# Mutations in a minibinder against an IrrE N-terminal-like domain

The target was an IrrE N-terminal-like domain-containing protein from Candidatus Saccharibacteria, and the starting design was an 89-residue minibinder. All structures and effects on affinity described here were predicted, and none was measured.

Target sequence: MSQANSSNQIKNQSPNSPFSNFLADLKSLYPNFRFQPGPRFLFRPPNTIFYEPSNPNDTNNSFQDFALQLLHELGHAVSGHRNFQLSIDRIKIETEAWHAAQTILENHPNLQTKYHLFFNQDFTEAHLDTYRRWLHQKTTCKKCGLTMFQDKNQTWYCPHCDLI

Starting design: MKEIKLDKKDGSMAPLIYKDKNGKEQVVLGQLVTTKKELEEVVKVAKKAKFSAIEVIKLKNFRIVPDSSRKFTVDEALELLKEGKVKNE

The binder's third strand ran along the target, with Gly30 and Leu32 forming backbone hydrogen bonds to target Gln150. Binder Met13, Leu32, Leu59 and Phe62 gathered around target Phe149, while Arg63 and Ile64 met the loop around target Pro159. The binder's first helix lay against target Ile88 and Lys92, and binder Tyr18 rested on target Arg132. Each variant was made from the current lead, the best design up to that point, and compared with it.

## Arg63 to Trp

Replacing binder Arg63 with Trp was expected to reduce affinity sharply. Arginine had lain against target Pro159, hydrogen-bonded to the backbones of Pro159 and Cys161, and formed a salt bridge with Asp162. The variant could not be placed reliably, perhaps because a rigid, uncharged indole cannot reproduce those polar contacts. The starting design remained the lead.

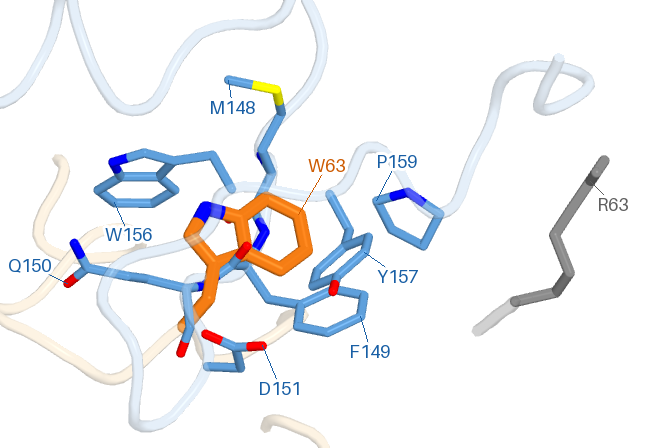
Binder Arg63 (gray) to Trp (orange), overlaid on the earlier pose, with target residues including Phe149, Tyr157 and Pro159 in blue. The close-ups each come from a single predicted structure, whose polar contacts are dashed; a bond that most other predictions lack is treated as absent in the text.

## Lys9 to Glu

Mutating binder Lys9 to Glu left predicted affinity about the same. Neither side chain at this loop position touched the target consistently, which probably explains why reversing the charge mattered so little. The mutation was not kept.

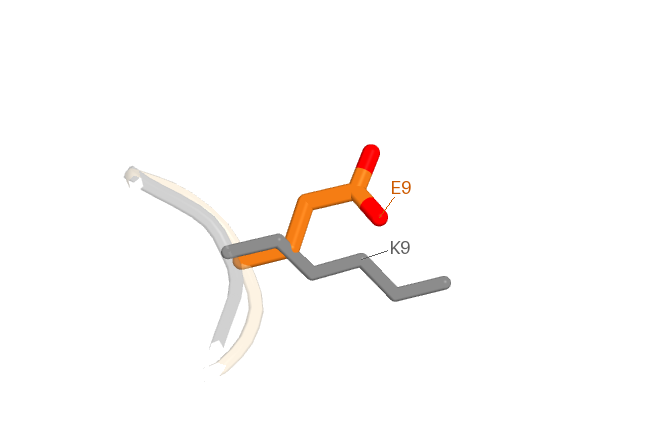
Binder Lys9 to Glu, with no target residue near enough to draw.

## Gln26 to Ile and Arg63 to Lys

Together, binder Gln26 to Ile and Arg63 to Lys were expected to enhance affinity, and this variant became the lead. Position 26 only grazed target His136, before and after. Lys63 preserved the contact with target Pro159 and the hydrogen bond to the Cys161 backbone, but lost the bond to Pro159 and the Asp162 salt bridge. Elsewhere, binder Tyr18 gained a hydrogen bond to target Arg132, while binder Phe51 lost contact with that residue. These contacts did not clearly explain the gain, and neither mutation could be credited alone.

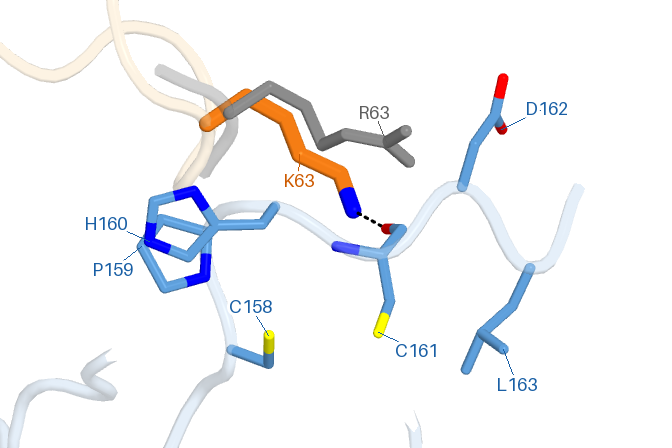
Binder Arg63 to Lys beside target Pro159, Cys161 and Asp162.

## Tyr18 to Lys and Phe62 to Tyr

Little change in affinity was expected from binder Tyr18 to Lys with Phe62 to Tyr. Lys18 still lay against target Arg132, but exchanged a hydrogen bond for a close approach of like charges. Tyr62 retained phenylalanine's ring contacts with target Phe149 and Tyr157. Both mutations may have been mild, or their effects may have cancelled. The lead was unchanged.

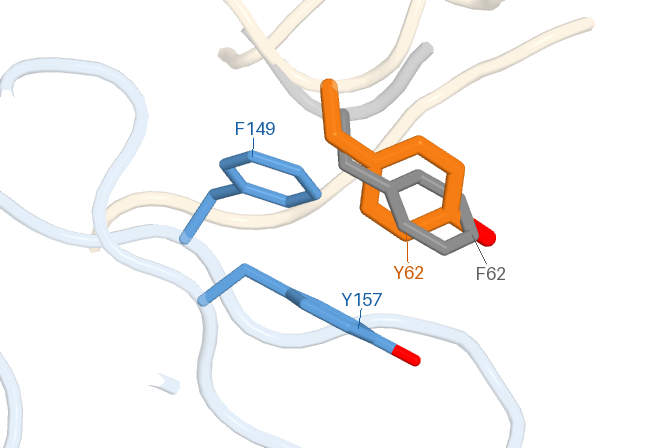
Binder Phe62 to Tyr with target Phe149 and Tyr157.

## Met13 to Trp and Phe62 to Trp

Introducing Trp in place of both binder Met13 and Phe62 was expected to reduce affinity greatly, and the pair was dropped. In the lead, Met13 touched target Thr147, Phe149 and Pro159, and Phe62 touched Phe149 and Tyr157. No dependable binding arrangement emerged for the variant. Two indoles may have overcrowded the space around Phe149, though either alone might have been responsible.

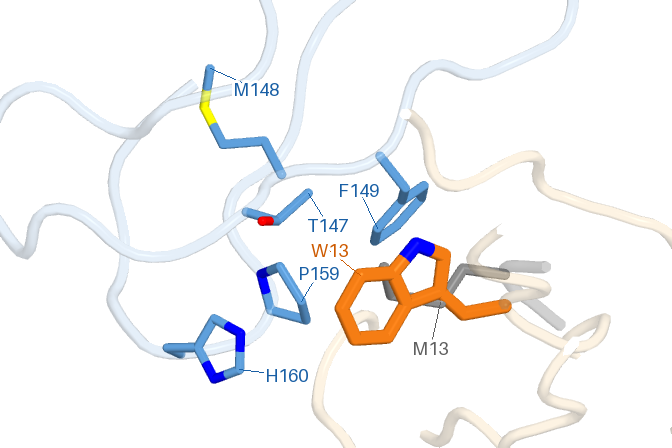
Binder Met13 to Trp near target Thr147, Phe149 and Pro159.

## Met13 to Gln

A large reduction in affinity was expected from binder Met13 to Gln alone. Glutamine is about as long as methionine, but it substituted a polar amide for the nonpolar end that had met target Thr147, Phe149 and Pro159. The variant's position on the target was uncertain, suggesting that this lead depended on hydrophobic contact there. Met13 was retained.

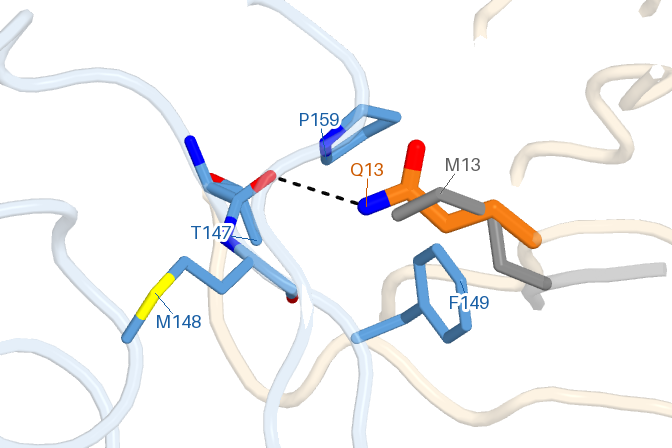
Binder Met13 to Gln among target Thr147, Met148, Phe149 and Pro159.

## Val42 to Asn and Lys63 to Ser

The variant combining binder Val42 to Asn with Lys63 to Ser was expected to have much lower affinity and was set aside. Val42 had only brushed target Ile88, whereas Lys63 had contacted Pro159 and the Cys161 backbone. The model found no trustworthy placement. Serine may have been too short to reach the target loop, or asparagine, a poor helix former, may have unsettled the binder's first helix.

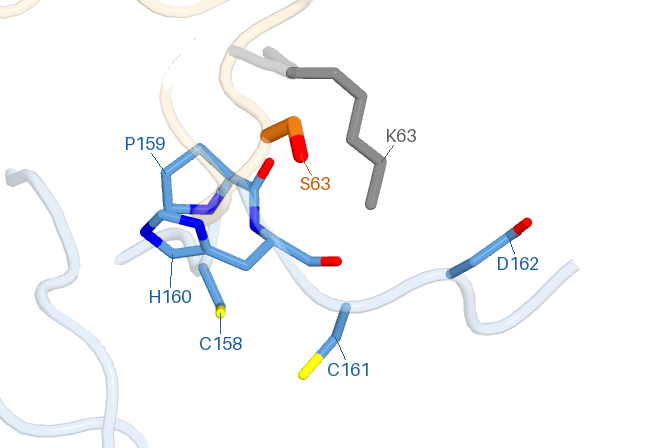
Binder Lys63 to Ser, overlaid on the earlier pose beside target Pro159, Cys161 and Asp162.

## Tyr18 to Phe and Phe62 to Ile

Expected affinity fell steeply with binder Tyr18 to Phe and Phe62 to Ile, so neither was carried forward. Phe18 lacked the hydroxyl for hydrogen bonding to target Arg132, and Ile62 offered no ring to target Phe149 and Tyr157. The complex could not be modelled with confidence. Since the Lys18 variant had tolerated losing that hydrogen bond, the missing ring at 62 was the likelier, though unproven, cause.

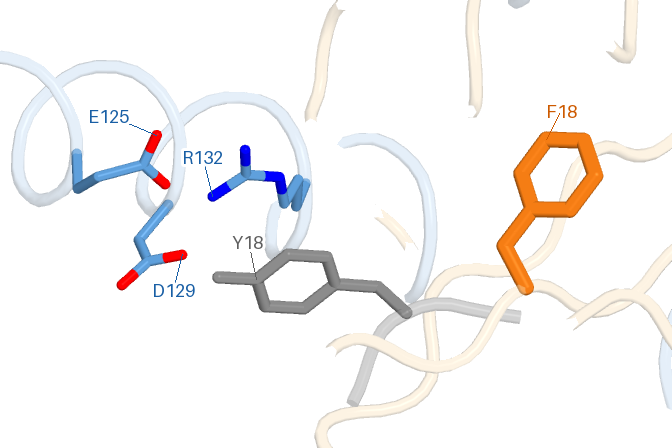
Binder Tyr18 to Phe, overlaid on the earlier pose near target Glu125, Asp129 and Arg132.

## Leu29 to Met

Binder Leu29 to Met was expected to leave affinity essentially unaltered. In this lead, leucine touched target Trp156; the more flexible methionine also reached Ile88 and Leu135, and binder Gly30 gained a backbone hydrogen bond with target Met148. The hydrophobic site apparently accepted either side chain, and the extra contacts brought no clear benefit. Leu29 stayed.

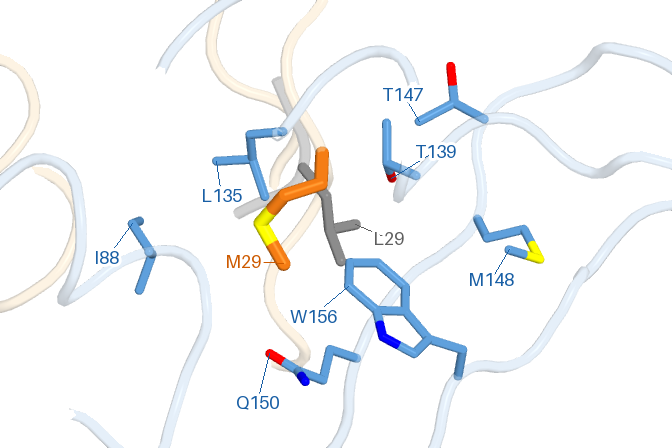
Binder Leu29 to Met with target Ile88, Leu135 and Trp156.

## Lys48 to Leu

Changing binder Lys48 to Leu was expected to enhance affinity, making this the current lead. From the binder's first helix, lysine had made only glancing contact with target Thr95 and Glu96. Leucine settled against both and against His99, while binder Lys21 gained a salt bridge with target Asp122. A compact, helix-favoring hydrophobic side chain probably covered this helical surface better than a mobile, charged one.

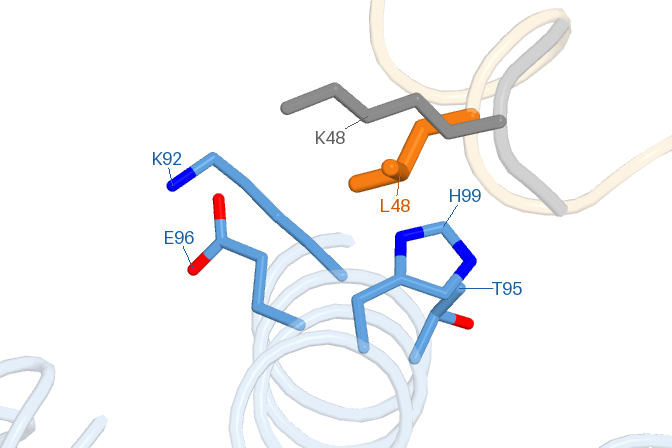
Binder Lys48 to Leu facing target Lys92, Thr95, Glu96 and His99.

## Met13 to Gln and Tyr18 to Lys

Pairing binder Met13 to Gln with Tyr18 to Lys was expected to reduce affinity severely. The binder adopted a different pose, in which neither new residue held a consistent target contact. Gone were the contacts of position 13 with target Thr147, Phe149 and Pro159, and of position 18 with Arg132. This agreed with the earlier result for Gln13 alone, though Lys18 may have contributed. The lead stood.

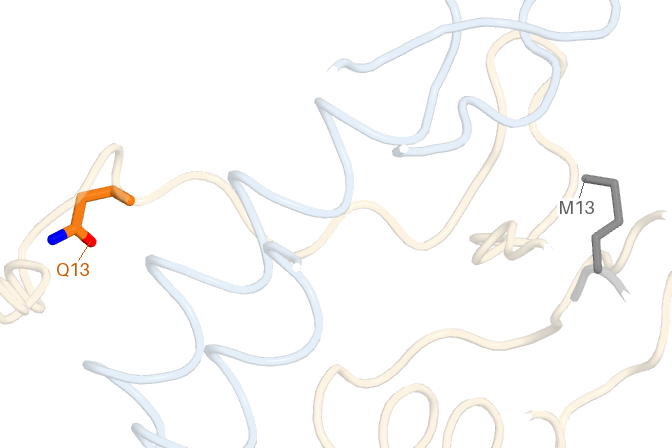
Binder Met13 to Gln, with the earlier binder overlaid on the variant's pose and no target residue within drawing range.

## Pro15 to Ile and Phe62 to Tyr

With binder Pro15 to Ile and Phe62 to Tyr, enhanced affinity was expected, and both entered the lead. Proline had made no lasting target contact, whereas Ile15 rested on target Thr147, which binder Met13 no longer touched. Tyr62 stayed against target Phe149 and Tyr157, and binder Lys50 lost its salt bridge with target Glu125. Isoleucine suits a strand better than proline and may have steadied the binder's second strand, but its effect was not separated from that of Tyr62.

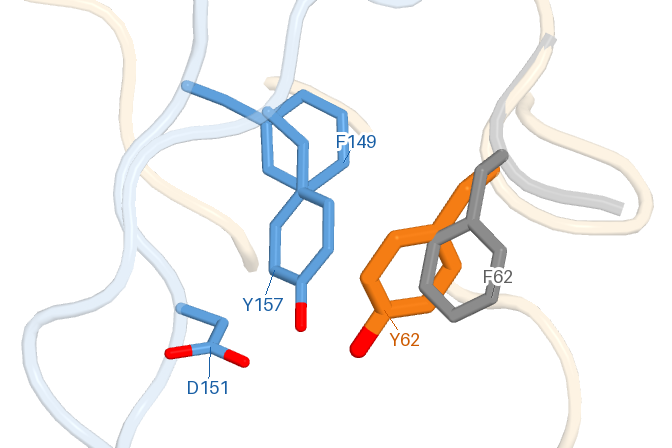
Binder Phe62 to Tyr beside target Phe149, Asp151 and Tyr157.

## Lys21 to Asn and Ile64 to Val

No appreciable shift in affinity was expected for binder Lys21 to Asn with Ile64 to Val. Asn21 lost the salt bridge to target Asp122, suggesting that it was dispensable. The smaller Val64 preserved both the backbone hydrogen bond with target Pro159 and the contacts with Pro159 and His160, while binder Val45 picked up target Ile91. Neither mutation was adopted.

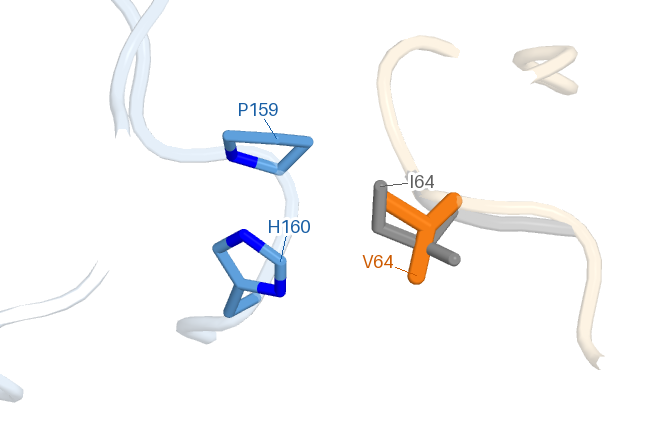
Binder Ile64 to Val against target Pro159 and His160.

## Tyr18 to Ser and Lys21 to Arg

Binder Tyr18 to Ser plus Lys21 to Arg gave much the same expected affinity as the lead, which was retained. Tyrosine had hydrogen-bonded to target Glu125 and Arg132, but serine scarcely reached Arg132. Arg21 did not maintain the salt bridge with target Asp122. New contacts may have compensated: binder Ile26 settled on target His136, and binder Thr34 hydrogen-bonded to target Lys152.

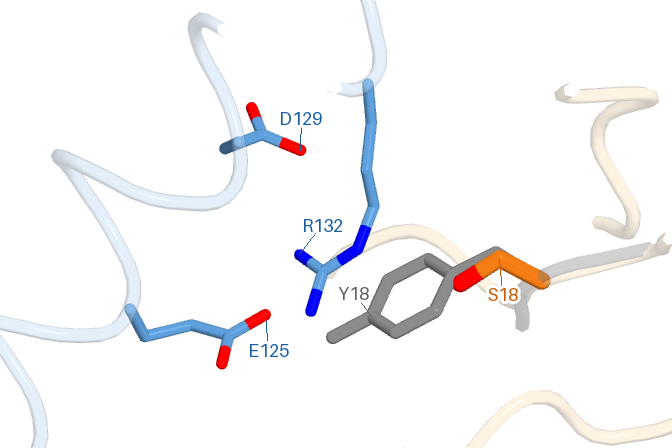
Binder Tyr18 to Ser near target Glu125, Asp129 and Arg132.

## Met13 to Gln and Tyr18 to His

Affinity was expected to hold roughly steady with binder Met13 to Gln and Tyr18 to His. Gln13 kept contact with target Phe149, lost Pro159, and hydrogen-bonded to the backbones of Thr147 and Met148. His18 lay against target Arg132 without tyrosine's hydrogen bonds, and binder Lys21 lost its salt bridge. Ile15, now covering target Thr147, may have made glutamine tolerable, although this variant also differed from the earlier Gln13 variants at positions 18 and 62. The lead did not change.

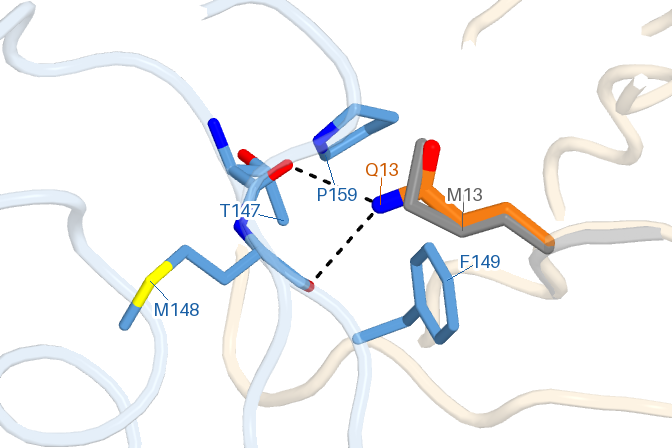
Binder Met13 to Gln alongside target Thr147, Met148, Phe149 and Pro159.

## Met13 to Trp and Ala49 to Tyr

Mutating binder Met13 to Trp and Ala49 to Tyr was expected to cause a large loss of affinity, and both were discarded. Met13 had fitted against target Phe149 and Pro159, and Ala49 against Thr95. The variant had no reliable docking position. Either large ring could have crowded its site, and the two were not tested separately.

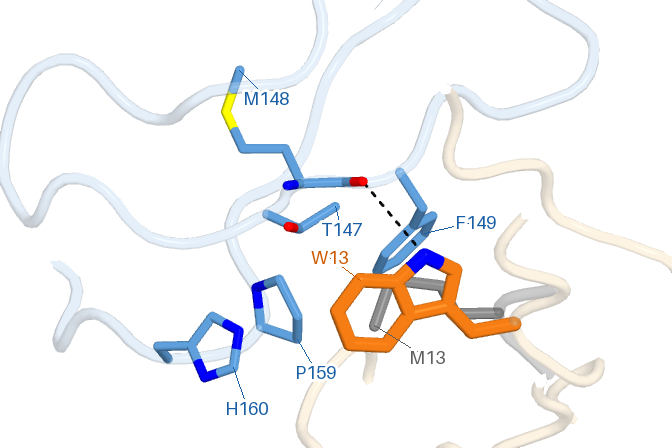
Binder Met13 to Trp near target Phe149, Pro159 and His160.

## What the target favors

The best design carried Pro15 to Ile, Gln26 to Ile, Lys48 to Leu, Phe62 to Tyr and Arg63 to Lys. Its interface was confidently modelled, and its expected affinity was far above that of the starting design.

Final design: MKEIKLDKKDGSMAILIYKDKNGKEIVVLGQLVTTKKELEEVVKVAKLAKFSAIEVIKLKNYKIVPDSSRKFTVDEALELLKEGKVKNE

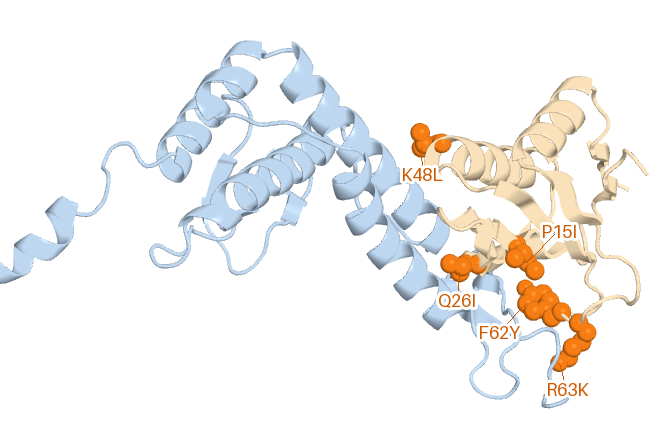
The final complex, with the target pale blue, the binder pale orange and side chains that differ from the start as orange spheres.

The predictions favored a binder whose third strand kept its backbone hydrogen bonds to target His136 and Gln150, with Leu or Met at 29 against target Trp156. Around target Phe149, they favored Met at binder position 13 and Phe or Tyr at 62, with Ile15 covering target Thr147. The target's Pro159 loop suited a long, basic side chain at binder position 63 and Ile or Val at 64. Leu48, against target Thr95 and Glu96, was the only mutation shown to enhance predicted affinity by itself. Binder positions 9, 18 and 21 appeared more permissive.

The predictions argued against Trp at binder position 63, and against Gln at 13 outside the one setting that tolerated it, which included Ile15, His18 and Tyr62. Trp13, Trp62, Ile62, Ser63, Asn42, Phe18 and Tyr49 appeared only in pairs with much lower expected affinity, so each warranted caution without being individually ruled out.